Minibinder design against the chaperone modulator CbpM

Target, CbpM from Fodinicurvata (possibly one domain of it): MQGGDAVPLTLQDIVEQTRAAGLEISETEVRSYVSENWVLAEVREDTYYFDEADAARVKLIVELKRDMAVNDEAVPVILNLLDQLYGMREVLEDIGLAVERLPPSLRRELEDCLARVPGKS

Starting binder, 70 residues: RRRYRDLFRGDARDYAEFAAEMEEALRAFKRYFKREVGREPTAEDIVLFLLSIMRRALEEFFRESILGLR

The site is mostly helical. It includes a hydrophobic stretch of the target from Ile78 to Leu92, charged residues such as Asp51, Asp54, Arg57 and Glu63, and a patch around Leu110. The binder meets it with an N-terminal loop and two helices. Every structure and outcome described here is computed, not measured. Each step edits the template, meaning the best design so far.

Step 1, F8Y/D14S, is predicted to strengthen binding. In the binder's loop, Phe8 lay against the target's Tyr86 and Gly87; Tyr8 packs on Tyr86 and Arg89 and adds a backbone hydrogen bond to Tyr86. Position 14, in helix 1, only grazes Tyr86 before and after. The pose shifts and binder Arg3 gains a salt bridge to target Asp54, so neither edit can be credited alone. Both enter the template.

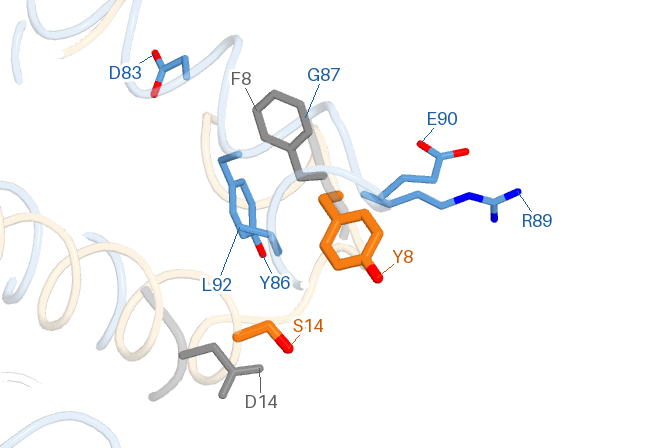
F8Y/D14S near target Tyr86, Gly87 and Arg89, with old side chains gray, new ones orange and target residues blue. These views use one predicted model apiece and draw its polar contacts as dashes; the text follows the consensus of the predictions, so the two can differ.

With R5V/Y15Q in step 2, predicted binding weakens sharply. Binder Arg5 had a salt bridge to target Asp51, which valine cannot make. In helix 1, Gln15 still packs on the target's Ala53 and Tyr86 but loses the tyrosine's hydrogen bonds to Arg57 and Tyr86. Either loss could matter, and the template stays.

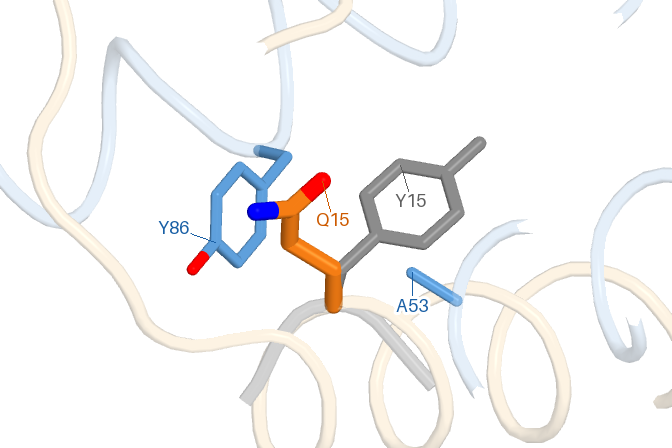
Y15Q with target Ala53 and Tyr86, the old binder overlaid on the new pose.

Step 3 makes K30H, which is predicted to weaken binding. Lys30, in the binder's helix 1, packs on target Met68 and hydrogen-bonds to the backbone of Asp67. Histidine keeps the packing but not the bond, probably because it lacks lysine's reach. Lys30 is retained.

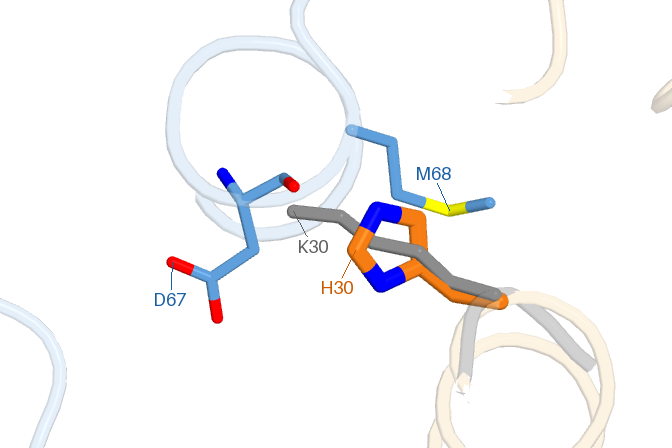
K30H beside target Asp67 and Met68.

F18L, in step 4, is predicted to weaken binding greatly. From helix 1, the binder's Phe18 covers target Leu82, Leu85 and Tyr86, whereas leucine just brushes Tyr86 and the pose moves. Being hydrophobic seems insufficient here without the breadth of the ring. The edit is dropped.

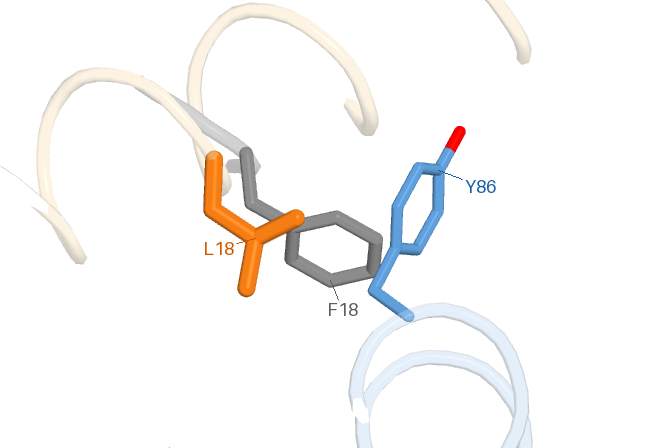
F18L and target Tyr86.

Step 5 tries Y15W, and binding is predicted to weaken. The binder's tryptophan packs on target Ala53, Asp83 and Tyr86 and hydrogen-bonds to the Ala53 backbone. Like glutamine, however, it loses the bonds to Arg57 and Tyr86, which suggests that tyrosine's particular shape and hydroxyl count for more than bulk. Tyr15 remains.

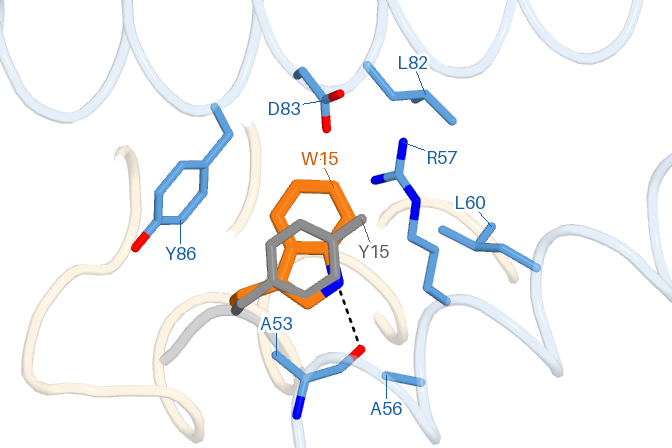
Y15W among target Ala53, Arg57, Asp83 and Tyr86.

In step 6, R2M/I46S is predicted to weaken binding by a wide margin. The binder's loop position 2 makes only a glancing contact with either side chain. Ile46, in helix 2, packs on target Met68 and Ile78, while the small, polar serine hardly reaches Met68. That lost packing is the likelier cause, although the pair is not separated. Neither edit is kept.

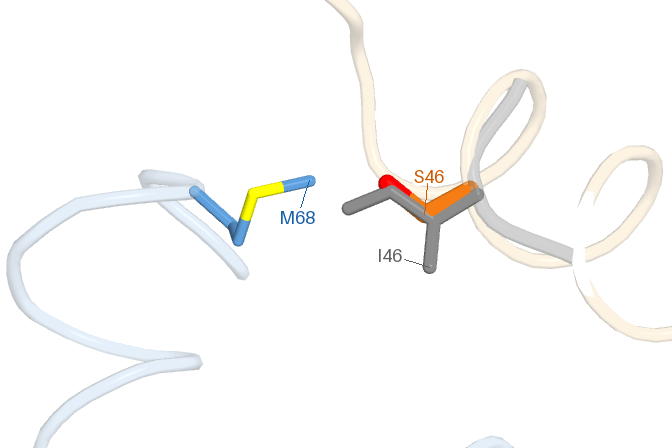
I46S next to target Met68.

Weaker binding is predicted for step 7, Y8F/S14G. Binder Phe8 packs on target Ala53 and Tyr86, without Tyr8's backbone bond to Tyr86 or its contact with Arg89. Gly14 is as marginal a contact as serine, though glycine may loosen the start of helix 1. The Arg3 bridge to target Asp54 also goes, and the template is unchanged.

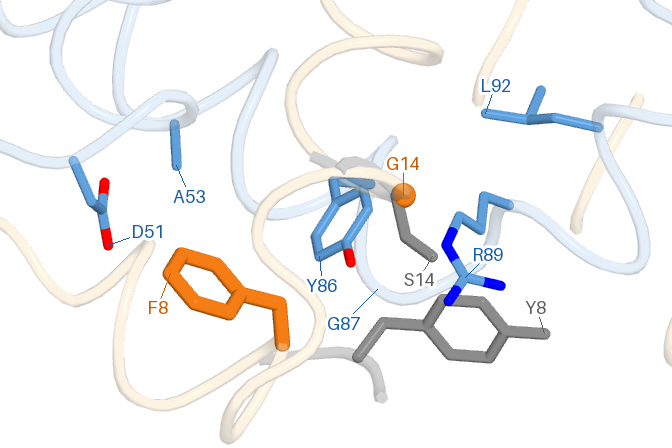
Y8F/S14G near target Ala53, Tyr86 and Arg89.

Step 8, R5F/E23Q, is predicted to strengthen binding. Glu23, in the binder's helix 1, sat close to the like-charged target Glu63. Glutamine hydrogen-bonds to it instead, plausibly turning repulsion into attraction. Binder Phe5 gives up the Asp51 salt bridge and packs on target Tyr86, and in the shifted pose binder Arg1 engages target Leu40, Glu42 and Asp54. Each edit's share is unknown, and both are carried forward.

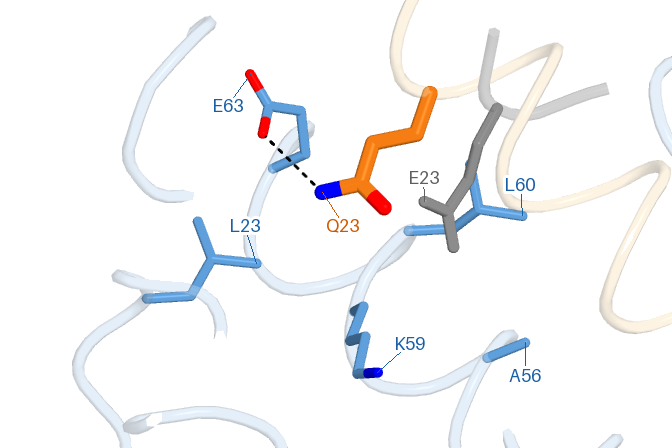
E23Q with target Lys59, Leu60 and Glu63.

For Y32F/R56I, step 9, the prediction is weaker binding. The binder's Tyr32 in helix 1 and Arg56 in helix 2 lightly touched target Leu110 and Glu109 respectively, and neither replacement holds a steady contact. Isoleucine also removes a positive charge near that glutamate, but such faint contacts explain the result only in part. The pair is discarded.

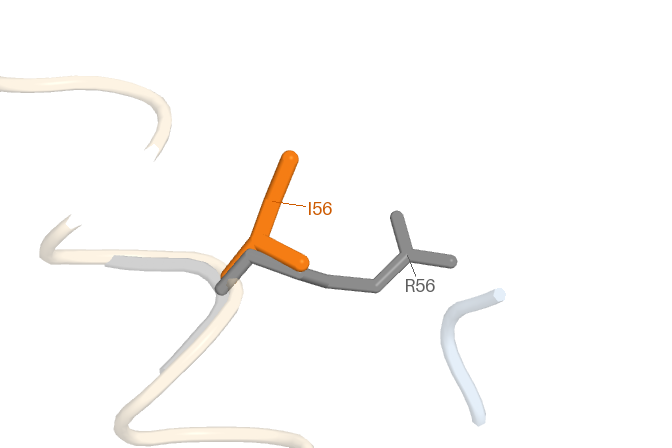
R56I, with no target residue close enough to draw.

K30S is predicted to weaken binding in step 10. Serine at this binder position loses the bond to the backbone of target Asp67, as histidine did, and most of the packing on Met68 too. Both results point to a need for a long hydrogen-bond donor, and Lys30 stays.

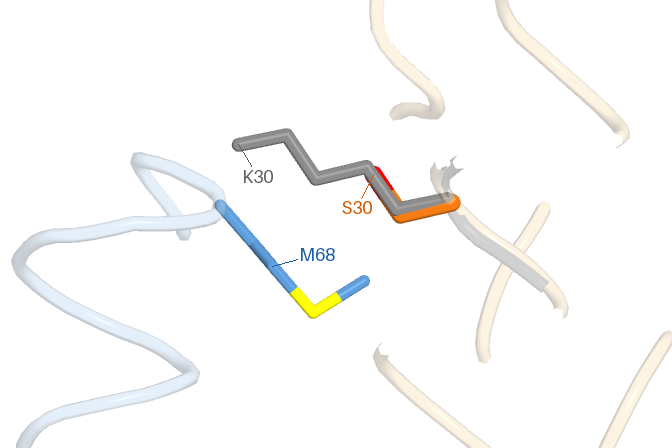
K30S and target Met68.

Step 11 brings A12M/R13E and is predicted to weaken binding severely. At the start of the binder's helix 1, Ala12 skimmed target residues 51 to 53, and Arg13 packed on Glu52 with a backbone hydrogen bond. Both positions now lose steady contact, and binder Arg3 loses its bridges to target Asp51 and Asp54. A bulkier residue and a negative charge may each fit poorly against this acidic patch. Neither is adopted.

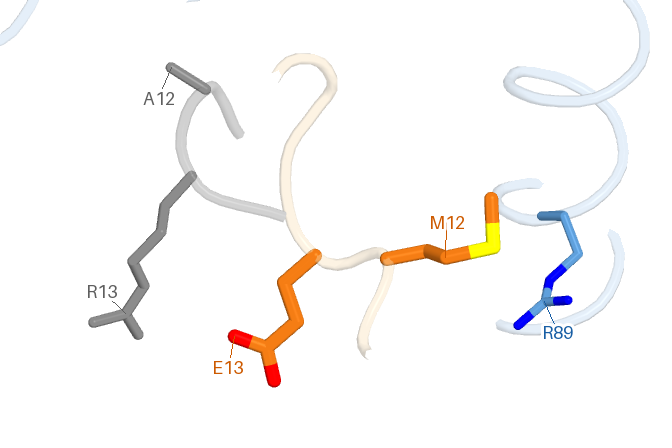
A12M/R13E, with target Arg89 drawn.

E17W/L26V, step 12, is predicted to weaken binding. Both positions lie in the binder's helix 1. Trp17 loses the glutamate's slight contact with target Arg89, while Val26 packs on Glu63 and Leu64, where leucine had only grazed Leu60, Leu64 and Met68. The pose shifts, however, and binder Gln23 loses its bond to Glu63, which may outweigh the new packing. The template stands.

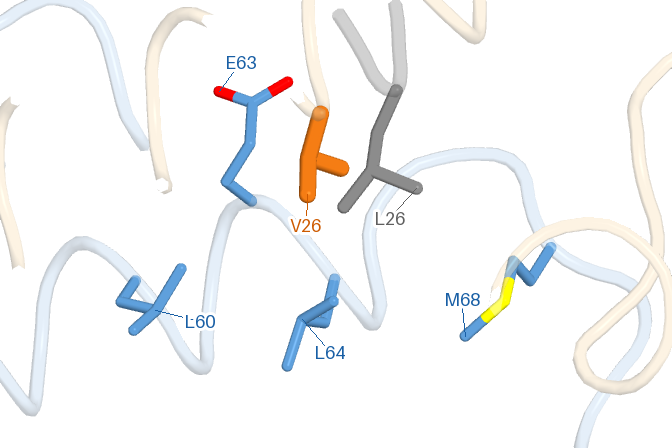
L26V among target Leu60, Glu63, Leu64 and Met68.

Step 13, R9G/Y32R, leaves predicted binding about the same. The binder's loop position 9 has no steady target contact as either residue, and Arg32 loses the tyrosine's light touch on target Leu110. The pose moves, trading some contacts for others, and the pair is not taken up.

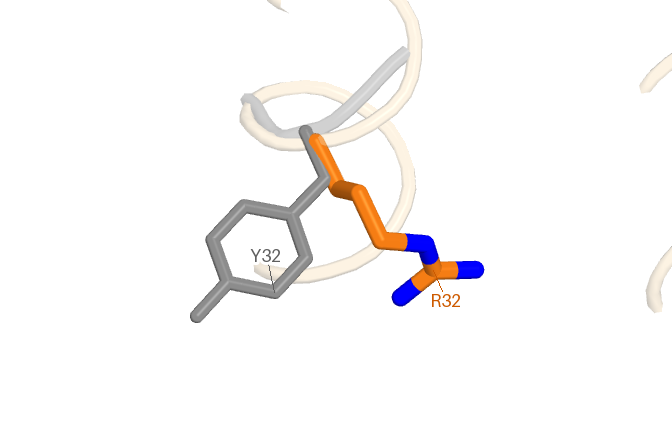
Y32R, with no target residue near enough to show.

In step 14, R9G alone is predicted to strengthen binding. Binder Gly9 merely brushes target Arg89, so contacts do not explain the gain; glycine may let the loop turn more easily. The comparison with step 13 implies that Y32R cancelled this benefit there. Gly9 joins the template.

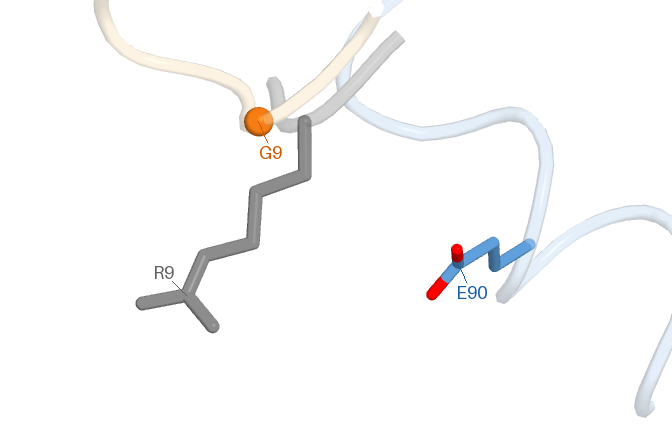
R9G near target Glu90.

Binding is predicted to weaken with Y15F/R55E in step 15. Without the hydroxyl, binder Phe15 still packs on target Ala53 and Tyr86 but loses the hydrogen bonds to Arg57 and Asp83. In helix 2, Glu55 removes a positive charge near target Arg116 yet forms no steady contact. The lost bonds are the probable cause, in line with the other replacements of Tyr15. Both edits are left out.

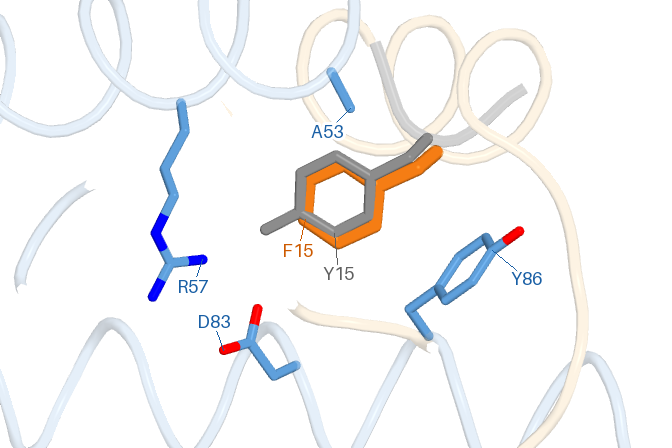
Y15F with target Ala53, Arg57, Asp83 and Tyr86.

Step 16, F18L/M54G, is predicted to weaken binding greatly. Binder Leu18 packs on target Leu82 and Tyr86 but leaves Leu85. Met54, in helix 2, lay across the target's Gln84, Leu85 and Met88, a surface glycine cannot cover. Since F18L did poorly by itself on an earlier template, the cost of M54G is uncertain. The template is retained.

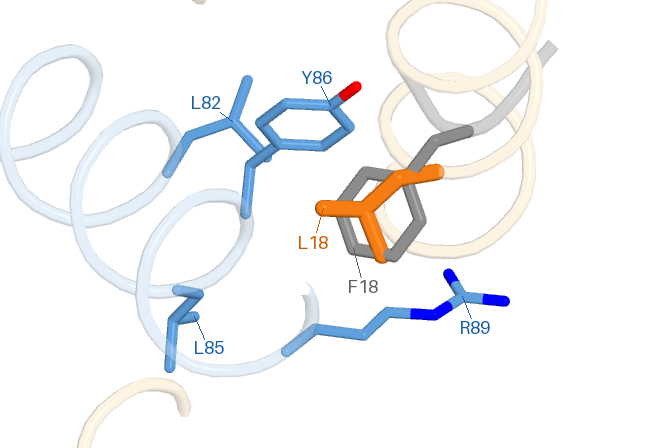
F18L near target Leu82, Leu85, Tyr86 and Arg89.

The best design is the template from step 14, carrying R5F/F8Y/R9G/D14S/E23Q. It is predicted to bind far more strongly than the start, with a confidently modelled interface.

Final binder: RRRYFDLYGGDARSYAEFAAEMQEALRAFKRYFKREVGREPTAEDIVLFLLSIMRRALEEFFRESILGLR

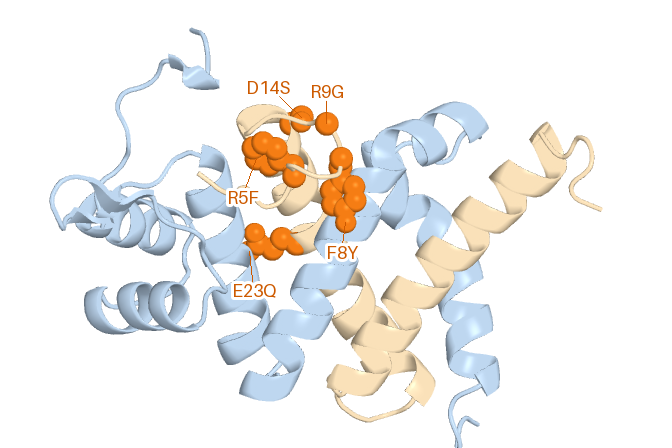
The final complex, with the target pale blue, the binder pale orange and side chains that differ from the start as orange spheres.

The predictions favor a binder that surrounds the target's Tyr86 with aromatic side chains and covers the neighboring hydrophobic surface. Single edits give the clearest support to three binder residues: Phe18 over target Leu85 and Tyr86, Tyr15 with its hydroxyl toward Arg57 and Asp83, and Lys30 reaching the Asp67 backbone. Paired edits suggest keeping sizeable nonpolar residues at binder positions 46 and 54, against target Ile78 and Met88, along with Phe5 and Tyr8 by Tyr86.

Around that core, the models prefer neutral Gln23 opposite target Glu63, arginines in the binder's loop facing Asp51 and Asp54, Tyr32 by Leu110, and glycine at position 9. They disfavor shrinking the packed hydrophobic side chains, replacing Tyr15 even with another aromatic, shortening Lys30, and placing acidic residues near the target's Glu52 or Glu63.